Target, an integral membrane protein from Saitozyma: MAPISASPLLIYASGAVSCLPIALGINALIRPSSPLELLGWPIPTDPYGKKLALNLMRVYGGRNIALGLSMAIPAYFGHRKALGWMVLGSSVVAIVDGFVSRDVIGGGEWGHWGILPITMALGAALVGLFD

Starting binder, a 68-residue minibinder: SLSSSVSELRRALRSASPIERFFIFLFYFVTDSDVAKAYLEEAKENGPDDEDEREFVSAIRPLIFYFA

Predicted complex (target, then binder):
Amino acid sequence: MAPISASPLLIYASGAVSCLPIALGINALIRPSSPLELLGWPIPTDPYGKKLALNLMRVYGGRNIALGLSMAIPAYFGHRKALGWMVLGSSVVAIVDGFVSRDVIGGGEWGHWGILPITMALGAALVGLFD
Amino acid sequence: SLSSSVSELRRALRSASPIERFFIFLFYFVTDSDVAKAYLEEAKENGPDDEDEREFVSAIRPLIFYFA
């Protein structure tokens, strides 16, 4: 029986999913209010605060594109272990975002944390932990 | 209008394979995020139209928030 880490399905699924942070990142660059609206975070009404918040979302967008590329590239070239470690590393984003959501709006952390078992299982499978 | 655009999106997703649904939704999210967000809100508030829609929404919403 072939090892689980060799499954083309895991690579294809991870590659497809990596397009999501790229899409979120592009959306944030084009329309930086969109990620704040999605997360339910308030947009400042003062000109200085609003300009700062929207430009921080543009910076966030660039980082999301980079995160998506960090998984899409190894998926494209079939580098299974690199892909798996990048998937595991992506958990840092969700973990941090959950705590920040808690601080900003008093909740919402489980929207960020809820799928962590699945993403960690996927990354573990790709690196060969379940072989 | 927003409502008619959401109906267009729902129709496109219904006629697509699962992988096509994912990429059609991402395309809308990039190009017209208000429509994509409204679709998710309508599915949440009014419930999905069928089992395929339920499966799609239940999968993509947690993934969006994981990366958001």

The site is largely helical and nonpolar. A stretch from target Ala16 to Ile26 faces the binder's second helix and leads into a polar patch at target Asn27, Arg31, Ser34 and Glu37. The binder's last helix lies against target residues including Leu67, Met71, Ser90, Ile115 and Thr119. All structures and binding effects here are model predictions, and experiments might show something different.

Each variant mutates the parent, the best binder so far, beginning with the starting sequence.

Ser33 to Thr with Phe67 to Arg is predicted to hurt binding badly. The variant cannot be placed on the target with confidence. In the parent, binder Ser33 hydrogen-bonds to target Asn27, Arg31 and Ser34, while binder Phe67 sits among target Val17, Leu20, Pro21, Leu67 and Met71. A charge in that greasy pocket seems the likelier problem, though the mutations are not separated.

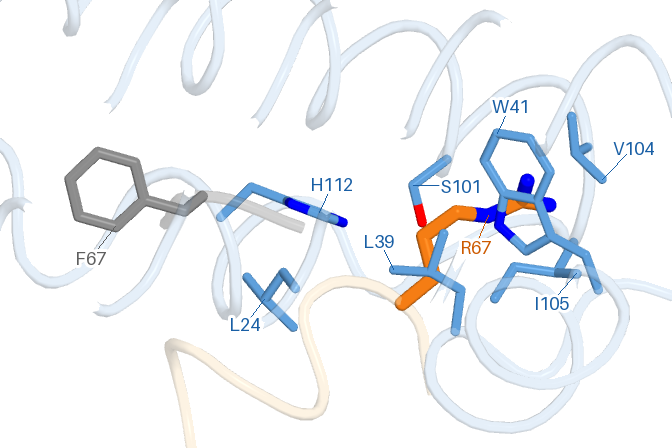
Phe67 to Arg, laid onto the parent's pose near target Leu24, Leu39 and His112, with the old side chain gray, the new one orange and target residues blue. Each close-up shows one of several predicted models, with close polar atoms joined by dashes; a bond that most other predictions lack is treated as absent in the text.

Predicted affinity after Leu26 to Phe and Phe29 to Met: sharply reduced. Binder Leu26 rests on target Cys19, Leu20 and Ala23; the larger ring trades Leu20 for Ile22. Binder Met29 keeps target Leu24 and the backbone hydrogen bond to Asn27 but stops packing against Asn27. Binder Lys37 also loses its salt bridge to target Glu37, so the extra bulk at 26 may be shifting the fit.

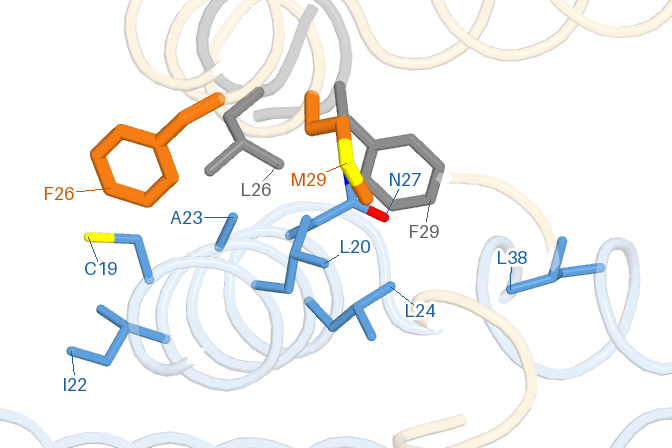
Leu26 to Phe and Phe29 to Met, with target Cys19, Leu20, Ile22, Ala23, Leu24 and Asn27.

Lys37 to Phe with Tyr66 to Glu is flagged for a large modelled affinity loss. No reliable pose emerges. Phe cannot make binder Lys37's salt bridge to target Glu37. Binder Tyr66 hydrogen-bonds to target Ser90 and Thr119 while its ring lies against Ala94, Ile115 and Leu116, surroundings that probably suit a carboxylate poorly.

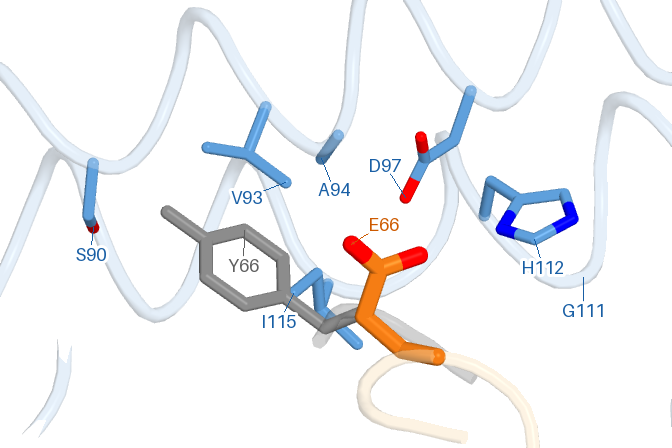
Tyr66 to Glu, with target Ser90, Ala94, Asp97 and Ile115.

The Phe23 to Leu and Ser33 to Pro changes greatly weaken predicted binding. Binder Phe23 covers target Ala16 and Cys19, whereas the smaller Leu holds no consistent contact. Binder Pro33, with neither a hydroxyl nor a backbone NH, only leans on target Arg31, and the serine's hydrogen bonds disappear. Either loss could matter.

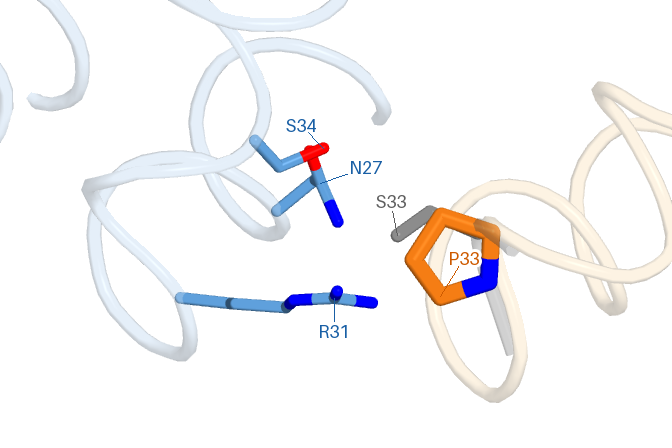
Ser33 to Pro, with target Asn27, Arg31 and Ser34.

Computed affinity after Leu26 to Met and Phe67 to Ile: much reduced. The binding geometry becomes uncertain, although both replacements are hydrophobic. Shape may therefore count: Ile is shorter than the ring that reaches target Leu67 and Met71, and Met is more flexible than the leucine on target Ala23.

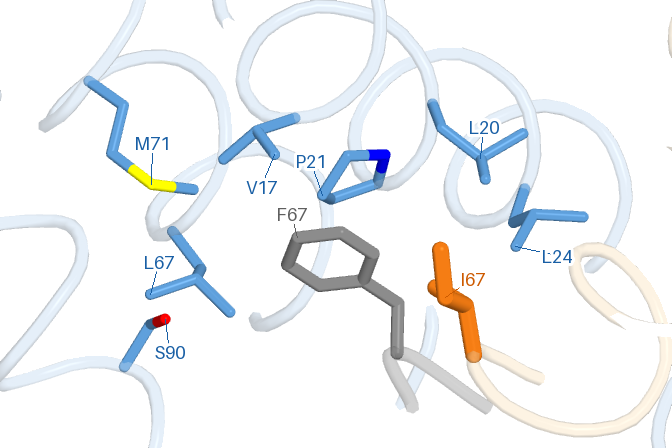
Phe67 to Ile, with target Val17, Leu20, Pro21, Leu67 and Met71.

Flag on Phe29 to Leu and Phe67 to Ser: a large predicted affinity loss. There is no dependable pose to inspect. The binder gives up one ring on target Leu24 and Asn27 and another beside target Pro21 and Met71, where a small, polar serine would presumably leave the pocket unfilled.

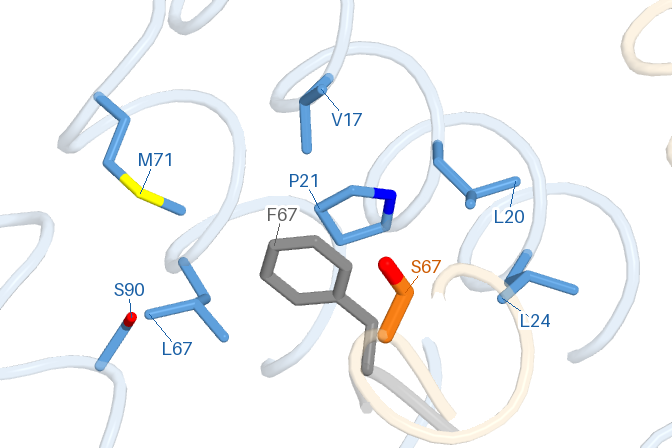
Phe67 to Ser, with target Val17, Leu20, Pro21, Leu67 and Met71.

Leu63 to Tyr with Tyr66 to Arg is expected to hurt binding severely. The complex has no well-defined arrangement. Binder Leu63 bridges target Val17 and Ile115, where Tyr may be too bulky. Arg at binder 66 can donate hydrogen bonds, but it puts a charge where the parent has a neutral ring.

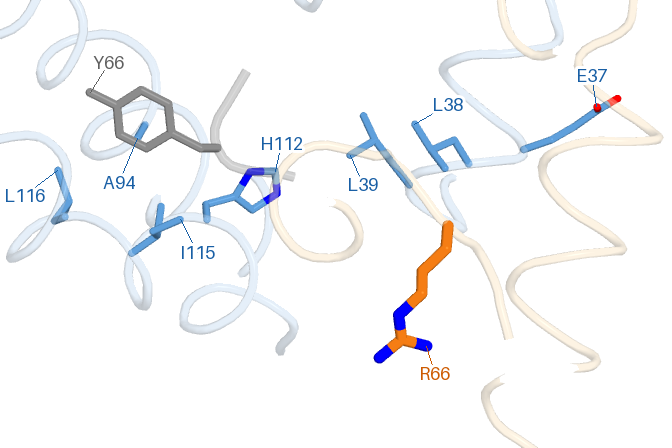
Tyr66 to Arg, laid onto the parent's pose near target Glu37, Ala94, Ile115 and Leu116.

Predicted affinity after Pro62 to Gln and Leu63 to Glu: reduced. Binder Gln62 keeps the proline's contact with target Ile115, but Glu63 only grazes target Val17, Leu20 and Ile115. An acid is a poor partner for these hydrocarbon side chains, which suggests position 63 as the cause without proving it.

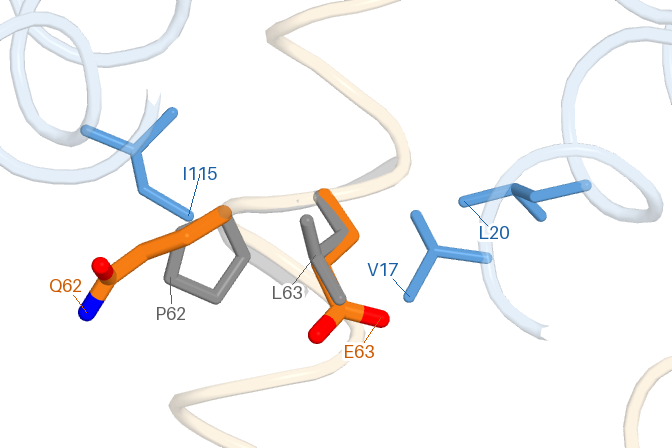
Pro62 to Gln and Leu63 to Glu, with target Val17, Leu20 and Ile115.

Phe29 to Trp with Phe67 to Asp is flagged for a steep drop in computed affinity. The binder finds no convincing placement. Position 29 stays aromatic, while Asp at 67 offers a short, charged side chain to the target's nonpolar pocket. Every variant that replaces binder Phe67 has lost its pose, so that mutation is the main suspect.

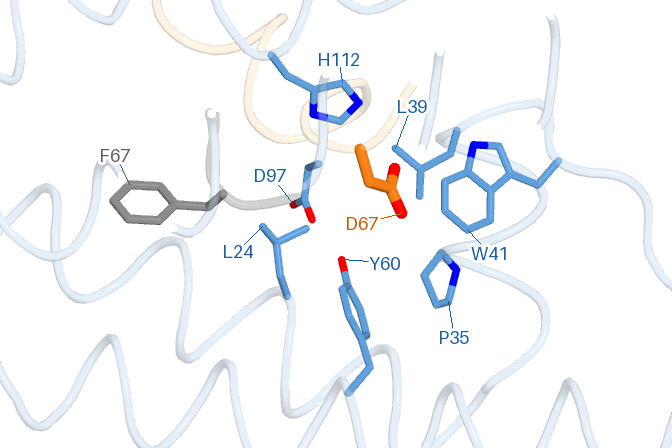
Phe67 to Asp, laid onto the parent's pose near target Leu24, Leu39, Tyr60 and His112.

The Phe29 to Met and Ser33 to Asn changes help predicted binding. Binder Met29 leaves target Asn27 and settles on Leu20 and Leu24. Binder Asn33 packs against target Asn27 and Arg31 and retains the hydrogen bond to Ser34. Target Arg31 loses its salt bridge to binder Asp34, but now hydrogen-bonds to the backbone of binder Val30 and Thr31 and no longer crowds the like-charged binder Lys37.

The gain may come from this rearranged polar patch, though neither mutation is isolated. Since Met29 is acceptable here, Phe26 looks the likelier cause of the earlier loss with Met29. This variant becomes the parent.

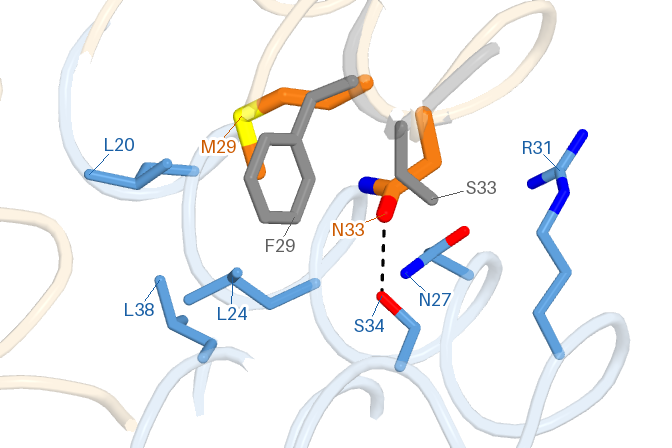
Phe29 to Met and Ser33 to Asn, with target Leu20, Leu24, Asn27, Arg31 and Ser34.

Modelled affinity after Met29 to Trp and Phe65 to Gln: improved. Binder Trp29 gives up target Leu20 but spans Leu24, Asn27 and Leu38, its broad ring plausibly suiting this border between nonpolar and polar surface. Binder Gln65 trades the phenylalanine's contacts with target Leu38 and Leu39 for Gly111 and keeps the backbone hydrogen bond to His112.

Binder Lys37 and Ile64 also pick up target Leu38, while binder Pro62 and Leu63 leave target Ile115. The mutations' separate shares are unknown, and both carry forward into the new parent.

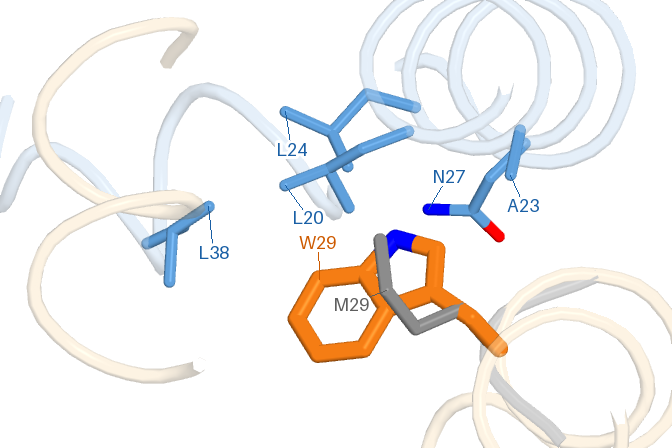
Met29 to Trp, with target Leu20, Leu24, Asn27 and Leu38.

Flag on Val30 to Thr and Asn33 to Met: a large expected affinity loss. Binder Thr30 keeps target Ile26 but loses Ala23, and its backbone hydrogen bond moves from target Arg31 to Asn27. Binder Met33 touches target Ser34 without the asparagine's hydrogen bond. Binder Asp34 regains its salt bridge to target Arg31 but nears the like-charged Glu37. Adding a hydroxyl on the nonpolar side and removing an amide on the polar side probably mismatches both.

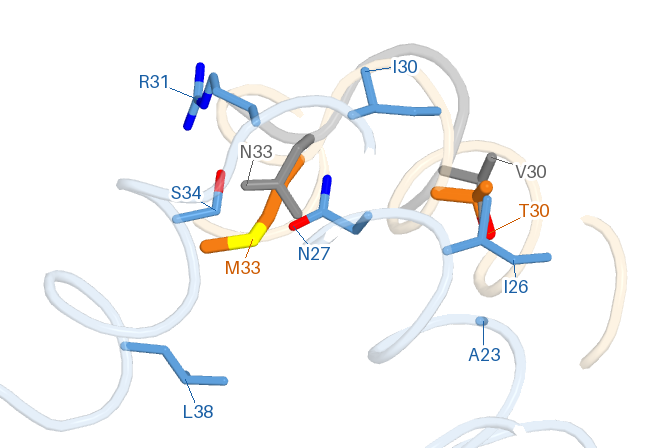
Val30 to Thr and Asn33 to Met, with target Ala23, Ile26, Asn27, Arg31 and Ser34.

Leu26 to Gln with Tyr66 to Asp is predicted to hurt binding heavily. No trustworthy pose results. Gln brings an amide to the nonpolar surface around target Leu20 and Ala23, and Asp is probably too short and too charged to replace the tyrosine between target Ser90 and Ile115.

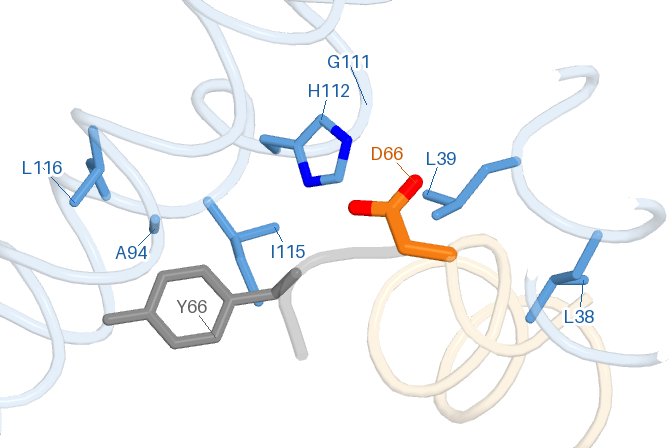
Tyr66 to Asp, laid onto the parent's pose near target Ala94, His112, Ile115 and Leu116.

Computed affinity after Ile19 to Ala and Tyr66 to Lys: greatly reduced. The binder's position is unresolved. Binder Ile19 only brushes target Ala16, so losing the tyrosine's packing and hydrogen bonds is the likelier cause, though Ile19 could matter to the fold. Charges of either sign at 66 have now accompanied a lost pose.

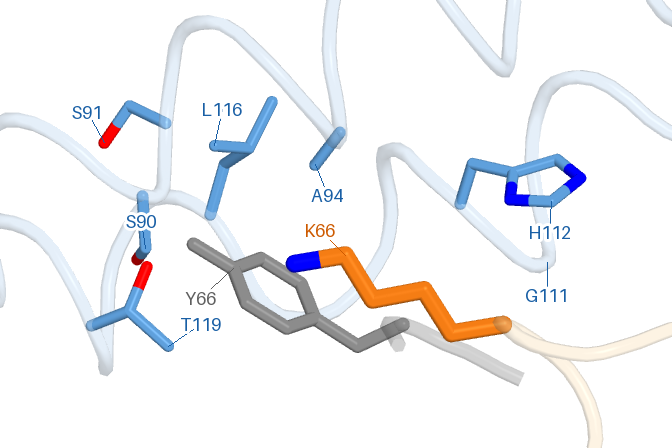
Tyr66 to Lys, laid onto the parent's pose near target Ser90, Ala94, Leu116 and Thr119.

Thr31 to Pro with Gln65 to Phe is flagged for a predicted affinity loss. Binder Phe65 recovers target Leu38 and keeps Gly111 and His112. Binder Pro31 sits only loosely by target Asn27 and Ile30. The backbone hydrogen bonds from binder 30 and 31 to target Arg31 vanish, as does binder Asn33's packing. New backbone bonds to target Asn27 and a salt bridge from binder Asp32 to Arg31 apparently do not compensate. Proline may distort the helix end, so this does not establish that Gln beats Phe at 65.

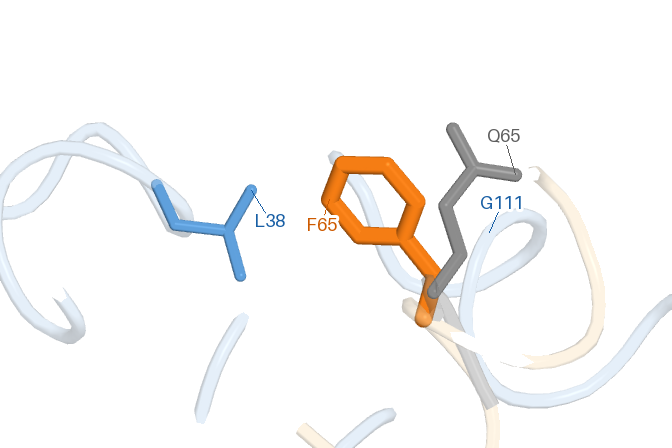
Gln65 to Phe, with target Leu38 and Gly111.

The Leu26 to Ile and Trp29 to Phe changes strongly weaken modelled binding. Confidence in the pose is lost. Phe offers less surface than the tryptophan spanning target Leu24, Asn27 and Leu38, but the starting binder holds a pose with it. Suspicion therefore falls on binder Ile26, whose branch near the backbone may fit poorly against target Cys19, Leu20 and Ala23.

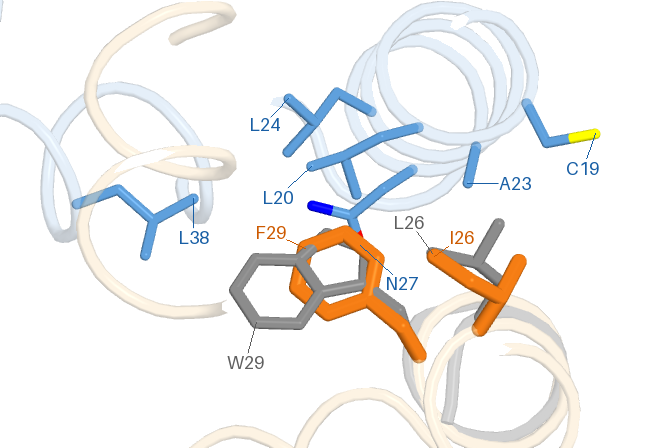
Leu26 to Ile and Trp29 to Phe, with target Cys19, Leu20, Ala23, Leu24, Asn27 and Leu38.

The best design carries Phe29 to Trp, Ser33 to Asn and Phe65 to Gln. It is predicted to bind far better than the start, with a confidently modelled interface.

Final binder: SLSSSVSELRRALRSASPIERFFIFLFYWVTDNDVAKAYLEEAKENGPDDEDEREFVSAIRPLIQYFA

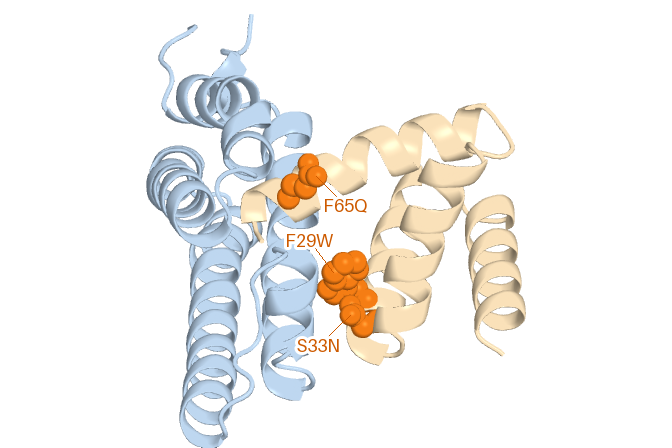
The whole final complex, with the target pale blue, the binder pale orange and side chains that differ from the start as orange spheres.

The predictions favor aromatic anchors on the binder's last helix: Phe67 in the pocket formed by target Leu20, Pro21, Leu67 and Met71, and Tyr66 against target Ile115 and Leu116 with hydrogen bonds to Ser90 and Thr119. Binder Leu63 and Ile64 add nonpolar support, and Gln is accepted at 65. On the second helix, they favor binder Phe22, Phe23, Leu26 and Val30 along the target's nonpolar stretch, with Trp29 reaching target Leu38. At the polar patch, they favor binder Asn33 and Lys37 bonding to target Ser34, and the backbone at 30 and 31 bonding to target Arg31.

The predictions disfavor charges at binder 63, 66 and 67, proline at 31 or 33, and even hydrophobic substitutes for Leu26 or Phe67. Because every variant pairs two mutations, each single-position preference remains an inference.